Biochemist: The target is an XRE family transcriptional regulator from Eubacteriales: MRQYIRYYPRLRDMREDHDLTQTQIAEVLGTVQTQYSKYEQGIQEIPFHHVITLAKLYNISLDYLAGLIDEERPLYRDAHKKR

The starting binder is a nanobody: QVQLVESGGGSVQAGGSLRLSCAASGNISSILVMGWFRQAPGKEREGVAALLIPIGKTYYADSVKGRFTVSLDNAKNTVYLQMNSLKPEDTALYYCAAALGIGGGKGLGESGFHYWGQGTQVTVSA

The predicted pose of the binder on its target:
Amino acid sequence: MRQYIRYYPRLRDMREDHDLTQTQIAEVLGTVQTQYSKYEQGIQEIPFHHVITLAKLYNISLDYLAGLIDEERPLYRDAHKKR
Amino acid sequence: QVQLVESGGGSVQAGGSLRLSCAASGNISSILVMGWFRQAPGKEREGVAALLIPIGKTYYADSVKGRFTVSLDNAKNTVYLQMNSLKPEDTALYYCAAALGIGGGKGLGESGFHYWGQGTQVTVSA
């Protein structure tokens, strides 16, 4: 029985929503476009430290990137005017 | 803490040019985005341009595309806003801002920008 690698569709969604190419994201991660393409396709599982880097880059929760919640929640708290 | 200091504001006639500078100092290693915002009298502050530092990706408000260019001098930790073909509608207080990540709005949303300069005035006369 074939075992499928976990597919994370929000990796592609977040990248496209910010008008970034796979080459640009690969540069951020310190890898090459063909390797990052395999992560997005689910052919090869993305290392967790890359997921953390992307969460910081996009300012998005790990919960959202992993598909555990449907609400886009920022990783960092929003800036607030002091009162 | 991060400090941002804007300079280069002033008065010009319509069609003119100005270059704004924003020098960043302090604990800047975690800053991934530098951006420019502006606020005209009686209006909400709006995003103008942003730059994603690791790769140089830029984002622009539709109202300034083709006229404004954001750039970075990494060695000086200074971001620039080159403003060409200025219009009276560009008159505003211009703020430099810094963020830890892009966030929503393709880096033009105010949410997520934790560090702000004092602002520099740009006045464009007809």

Where does it sit?

Structural biologist: On the target's helical residues His18, Gln24, Glu27, Val28 and Lys56 to Tyr58, and loop residues Asp19, Leu20, Asn59, Pro74 and Tyr76 to Ala79. Numbering is sequential along each chain, not by an antibody scheme. All structures and effects on binding here are a prediction model's plausible guesses, not measurements.

Biochemist: What does the first trial, p.Gly101Ser/p.Ser111Asn in the binder's CDR3, do?

Structural biologist: Gly101 grazes the target's Lys56, Leu57, Asn59 and Tyr76, and Ser111 brushes its Asp78. The pair is inferior by the score. Ser101 packs against the target's Leu57 and Asn59, while Asn111 makes only glancing contacts. The binder's Lys57 gains a salt bridge, but its Gly103 loses a backbone hydrogen bond to target Tyr58, perhaps because the loop is nudged.

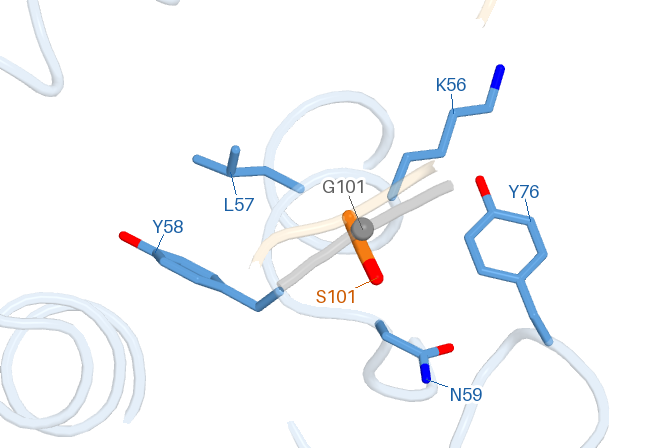
Replacement p.Gly101Ser near target Leu57 and Asn59, with the old side chain gray, the new one orange and target residues blue. In every panel, a dashed line is a polar contact in that particular model; the description keeps to bonds found in a majority of the models.

Biochemist: And p.Leu100Phe/p.Gly103Pro?

Structural biologist: Leu100 rests on the target's Tyr76, and Gly103's backbone hydrogen-bonds to its His18 and Tyr58. This is predicted to destabilize the complex. Phe100 keeps Tyr76, but Pro103 has no lasting contact, and two CDR2 contacts disappear. Proline lacks an amide hydrogen and may forfeit those bonds without compensation, though either replacement could contribute.

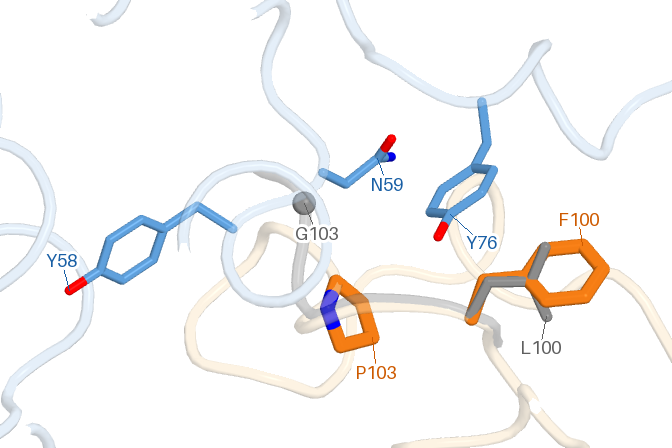
Replacements p.Leu100Phe/p.Gly103Pro with target Tyr58, Asn59 and Tyr76.

Biochemist: What about p.Gly103Arg/p.Gly105Arg?

Structural biologist: Gly103 has those backbone bonds, while Gly105 has no regular partner. The variant is superior by the score and becomes the best design so far. Arg103 trades the bonds for packing on the target's Pro74 and a salt bridge to its Asp78, and the binder's Ser111 settles against target Asp78 and Ala79. Arg105 finds no partner, so the new charge pair is the likelier cause.

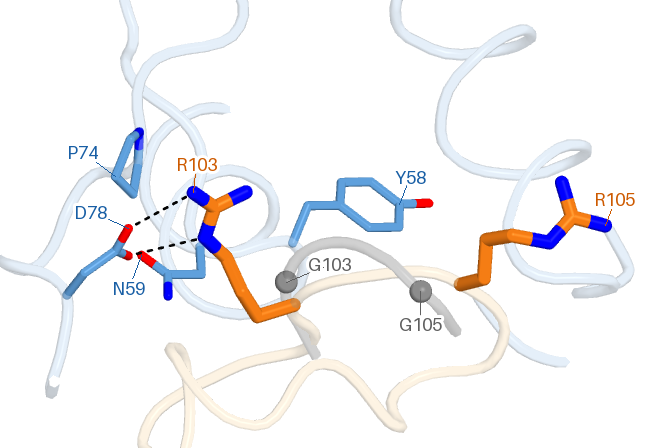
Replacements p.Gly103Arg/p.Gly105Arg with target Pro74 and Asp78.

Biochemist: From that design, how does p.Leu32Ile/p.Leu100Val fare?

Structural biologist: Leu32, in CDR1, packs against the target's Leu57, and Leu100 against its Tyr76. The result is far inferior by the score. Val100 retains its contact, but Ile32 hardly reaches Leu57. Branching nearer the backbone may spoil that hydrophobic fit, although the two replacements aren't separated.

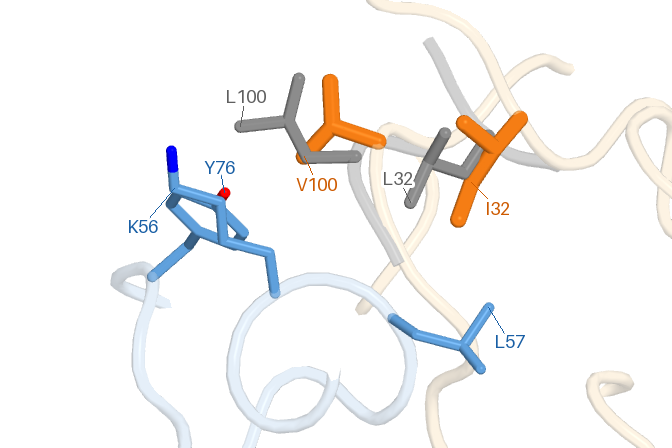
Replacements p.Leu32Ile/p.Leu100Val with target Lys56, Leu57 and Tyr76.

Biochemist: What happens with p.Tyr59Lys in CDR2?

Structural biologist: The binder's Tyr59 hydrogen-bonds to the backbone of target His18. Lysine is predicted to destabilize the complex greatly, and no reliable placement emerges. A flexible, charged chain probably cannot stand in for a rigid ring that positions a hydroxyl.

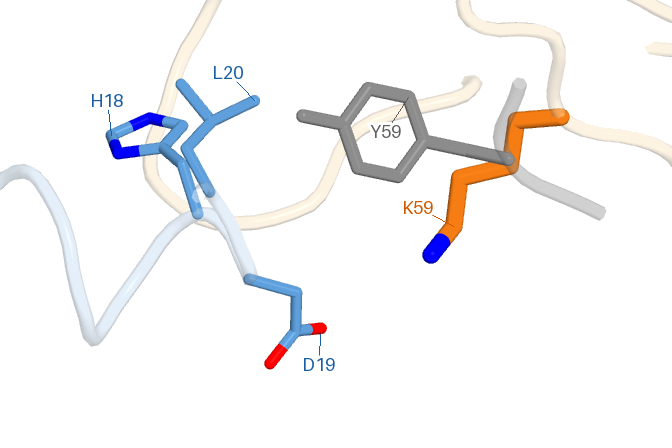
Replacement p.Tyr59Lys with target His18, Asp19 and Leu20.

Biochemist: And p.Ile102Met/p.Arg103Tyr?

Structural biologist: Ile102 lies against the target's His18 and Leu57, sharing a backbone hydrogen bond with the latter; Arg103 meets its Pro74 and Asp78. By the score, this is much inferior. Met102 keeps its contacts and adds target Tyr58. Tyr103 keeps Pro74 but cannot form the salt bridge, and the binder's Ser111 comes off Asp78. I suspect the missing charge.

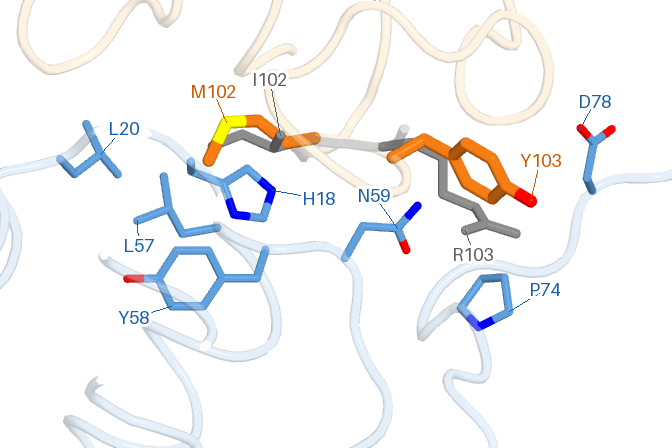
Replacements p.Ile102Met/p.Arg103Tyr with target His18, Leu57, Pro74 and Asp78.

Biochemist: What does p.Leu52Glu/p.His114Tyr do?

Structural biologist: Leu52, in CDR2, covers the target's Leu20 and Leu57. His114, ending CDR3, hydrogen-bonds to the backbone of target Arg77 and touches Ala79. A large destabilization is predicted. The binder shifts, Glu52 holds no contact, and Tyr114 lies against target Asp78 without the hydrogen bond. A carboxylate is poorly suited to two leucines, but both replacements may matter.

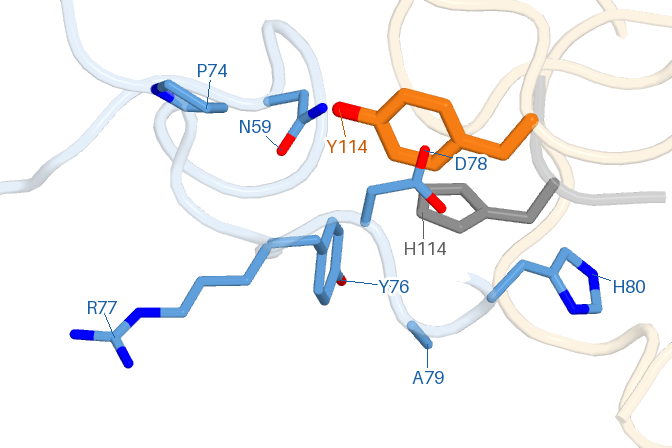
Replacement p.His114Tyr with target Arg77, Asp78 and Ala79.

Biochemist: How about p.Gly104Leu?

Structural biologist: Gly104, in CDR3, has no consistent target contact. Leucine proves far inferior by the score. It merely grazes the target's His18, the binder moves, and its Arg103 leaves target Pro74 and Asp78 for Asn59 and Glu72. Glycine may permit the loop shape that aims the arginine.

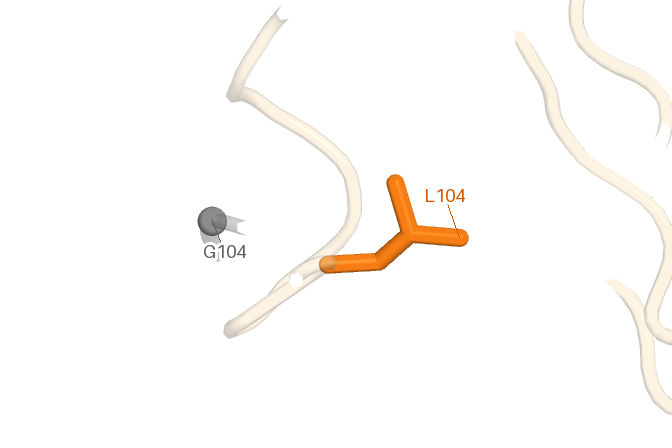
Replacement p.Gly104Leu, with no target residue near enough to draw.

Biochemist: And p.Arg103Phe by itself?

Structural biologist: Arg103 packs on the target's Pro74 and pairs with its Asp78. The replacement is predicted to destabilize the complex strongly. Phe103 preserves the packing, but the salt bridge goes, as does binder Ser111's packing on Asp78. This isolates position 103 and, like the tyrosine variant, suggests that a ring cannot substitute for the charge.

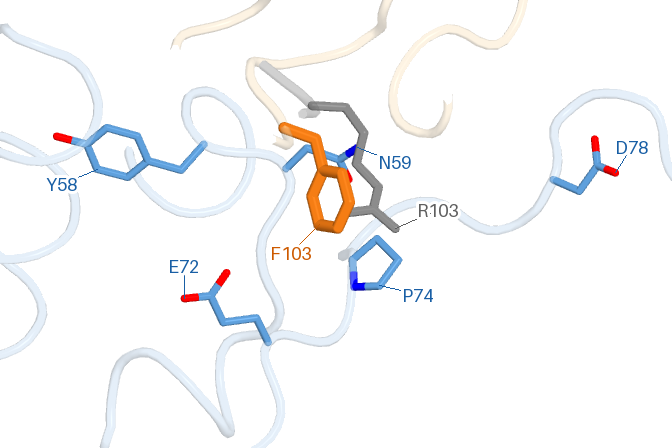
Replacement p.Arg103Phe with target Pro74 and Asp78.

Biochemist: What about p.Ile55Lys in CDR2?

Structural biologist: Ile55 sits against the target's Gln24, Glu27 and Val28. With lysine the design is greatly inferior by the score, and its position on the target is uncertain. Despite the nearby glutamate, this helix surface seems to prefer compact, nonpolar packing.

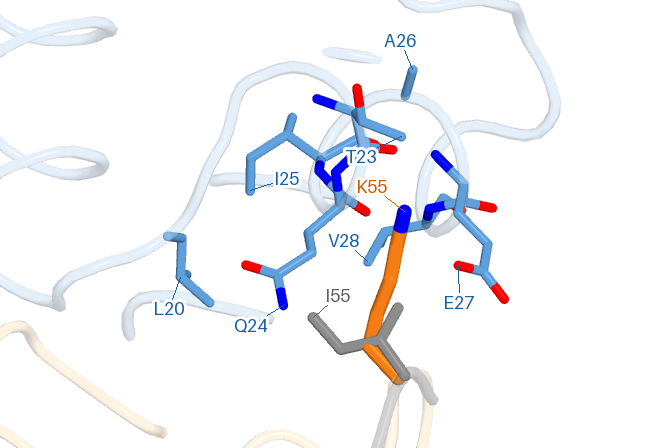
Replacement p.Ile55Lys, laid onto the earlier design's pose, with target Gln24, Glu27 and Val28.

Biochemist: What does p.Leu100Pro change?

Structural biologist: Leu100 leans on the target's Tyr76. The score is essentially unchanged, so leucine stays. Proline packs on the same ring, as phenylalanine and valine do. That apparent tolerance points toward the partner replacements in those earlier trials, without proving it.

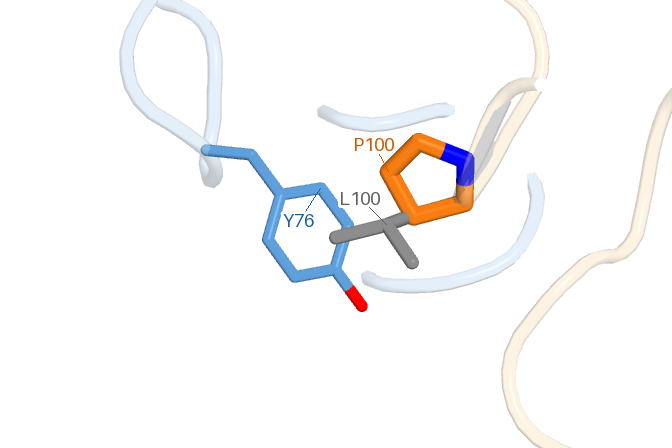
Replacement p.Leu100Pro with target Tyr76.

Biochemist: And p.Ile102Leu?

Structural biologist: Ile102 touches the target's His18 and Leu57, with a backbone bond to Leu57. Leucine is predicted to stabilize the complex, and this is now the best design so far. It keeps His18 and the bond but stops packing on Leu57. Meanwhile the binder's Tyr59 packs on target His18, and its His114 bonds to the backbone of target Ala79. The different branching may let these neighbours seat better.

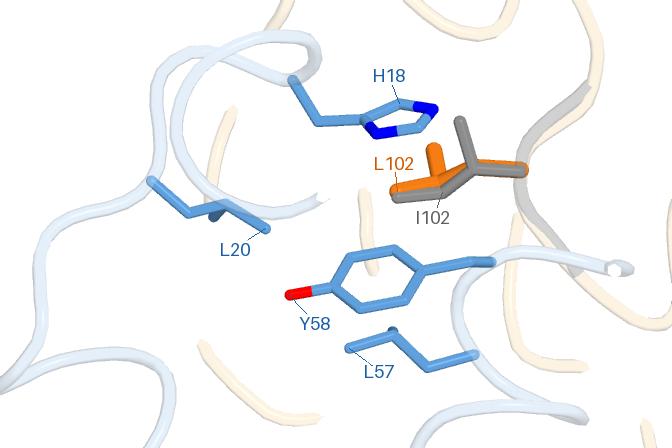
Replacement p.Ile102Leu with target His18, Leu20, Leu57 and Tyr58.

Biochemist: On that background, what does p.Ser111Arg/p.Gly112Asn do?

Structural biologist: Ser111 packs on the target's Asp78 and shares a backbone bond with its Ala79; Gly112 has no steady partner. The pair comes out far inferior by the score. Arg111 keeps both contacts and Asn112 hydrogen-bonds to target Asn59, while the binder's His114 loses its bond to Ala79. The contacts hardly explain so large a drop.

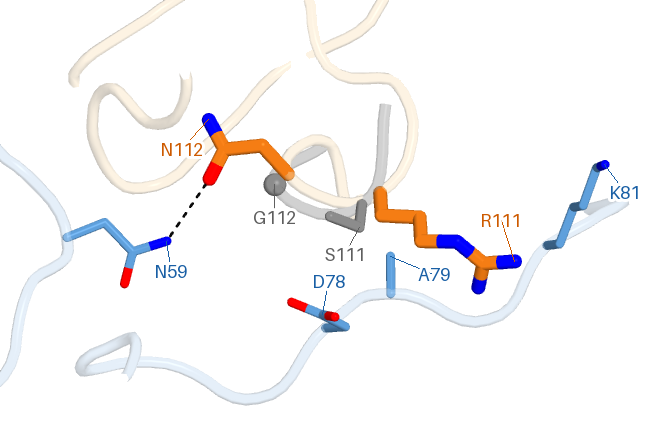
Replacements p.Ser111Arg/p.Gly112Asn with target Asn59, Asp78 and Ala79.

Biochemist: How does p.Phe113Met fare?

Structural biologist: Phe113, in CDR3, only brushes the target's Ala79. The prediction is a destabilized complex. Met113 grazes target His80, and despite some added packing elsewhere, the binder's Ser111 loses target Asp78 and Ala79, and its His114 loses Arg77. The ring may brace this end of the loop.

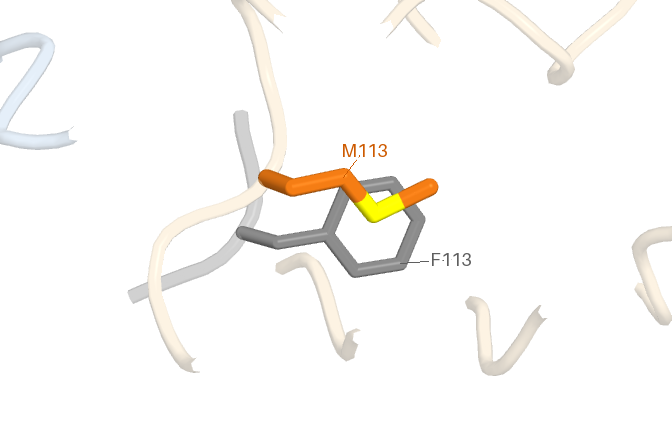
Replacement p.Phe113Met, with no target residue within drawing range.

Biochemist: And p.Ile28Thr in CDR1?

Structural biologist: The binder's Ile28 makes no lasting target contact. The score hardly moves, and isoleucine is retained. Threonine doesn't engage the target either, which presumably explains the indifference.

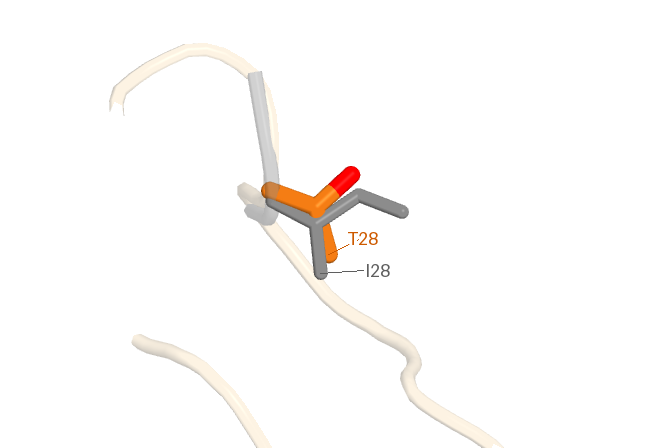
Replacement p.Ile28Thr, with no target residue close enough to show.

Biochemist: What about p.Ile55Val/p.Gly109Arg?

Structural biologist: Ile55 contacts the target's Gln24, Glu27 and Val28, while Gly109, in CDR3, has no regular contact. This variant is superior by the score and is kept. Val55 holds Gln24 and Glu27 but releases Val28, Arg109 finds no steady partner, and the binder's Ser111 gains a hydrogen bond to target Asp78. Valine conserves the compact, nonpolar character, but neither replacement can be credited alone.

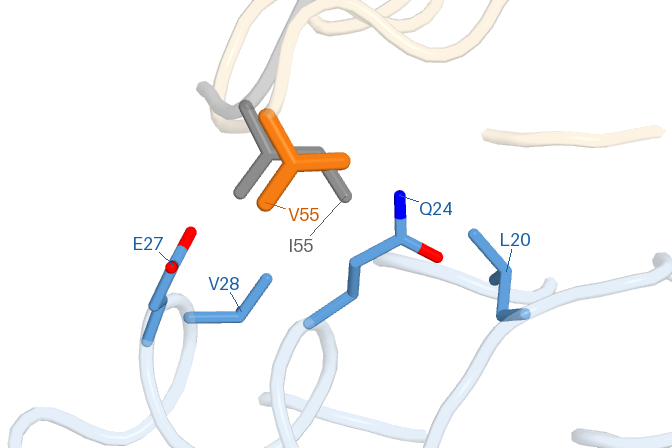
Replacement p.Ile55Val with target Gln24, Glu27 and Val28.

Biochemist: Which design is best overall?

Structural biologist: That one, carrying p.Ile55Val/p.Ile102Leu/p.Gly103Arg/p.Gly105Arg/p.Gly109Arg. It is far superior to the start by the score, and its interface is confidently predicted.

Its sequence is: QVQLVESGGGSVQAGGSLRLSCAASGNISSILVMGWFRQAPGKEREGVAALLIPVGKTYYADSVKGRFTVSLDNAKNTVYLQMNSLKPEDTALYYCAAALGLRGRKGLRESGFHYWGQGTQVTVSA

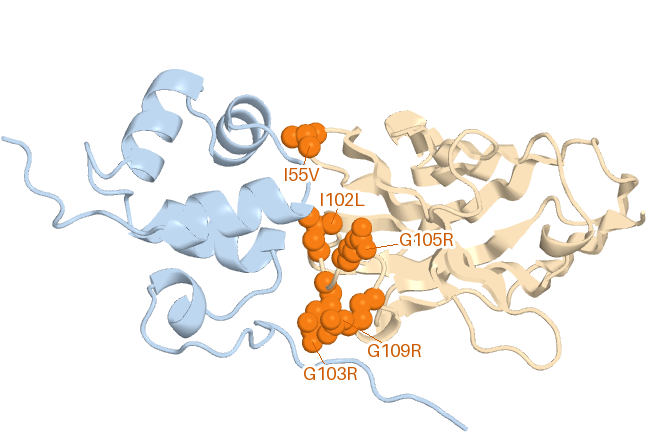
The whole final complex, target pale blue and binder pale orange, with side chains that differ from the start as orange spheres.

Biochemist: So what does this target want from a binder?

Structural biologist: The predictions favor hydrophobic cover for the target's Leu20 and Leu57, from binder Leu52 and Leu32, and a compact nonpolar residue at binder position 55. Around target His18 and Asp19 they favor the binder's Tyr59, Lys57 and Leu102, the last also bonding to the backbone of target Leu57. The target's Pro74 to Ala79 stretch suits the binder's Arg103 as a salt-bridge partner for Asp78, with Ser111 and His114 supplying hydrogen bonds and a nonpolar residue at 100 meeting target Tyr76.

In the binder, they argue against lysine at 55 or 59, aromatic rings at 103 and, less certainly, an acid at 52, isoleucine at 32 or enlarging 111 and 112 together. They also favor keeping Gly104 and Phe113, which have little or no target contact but appear to hold CDR3 in shape.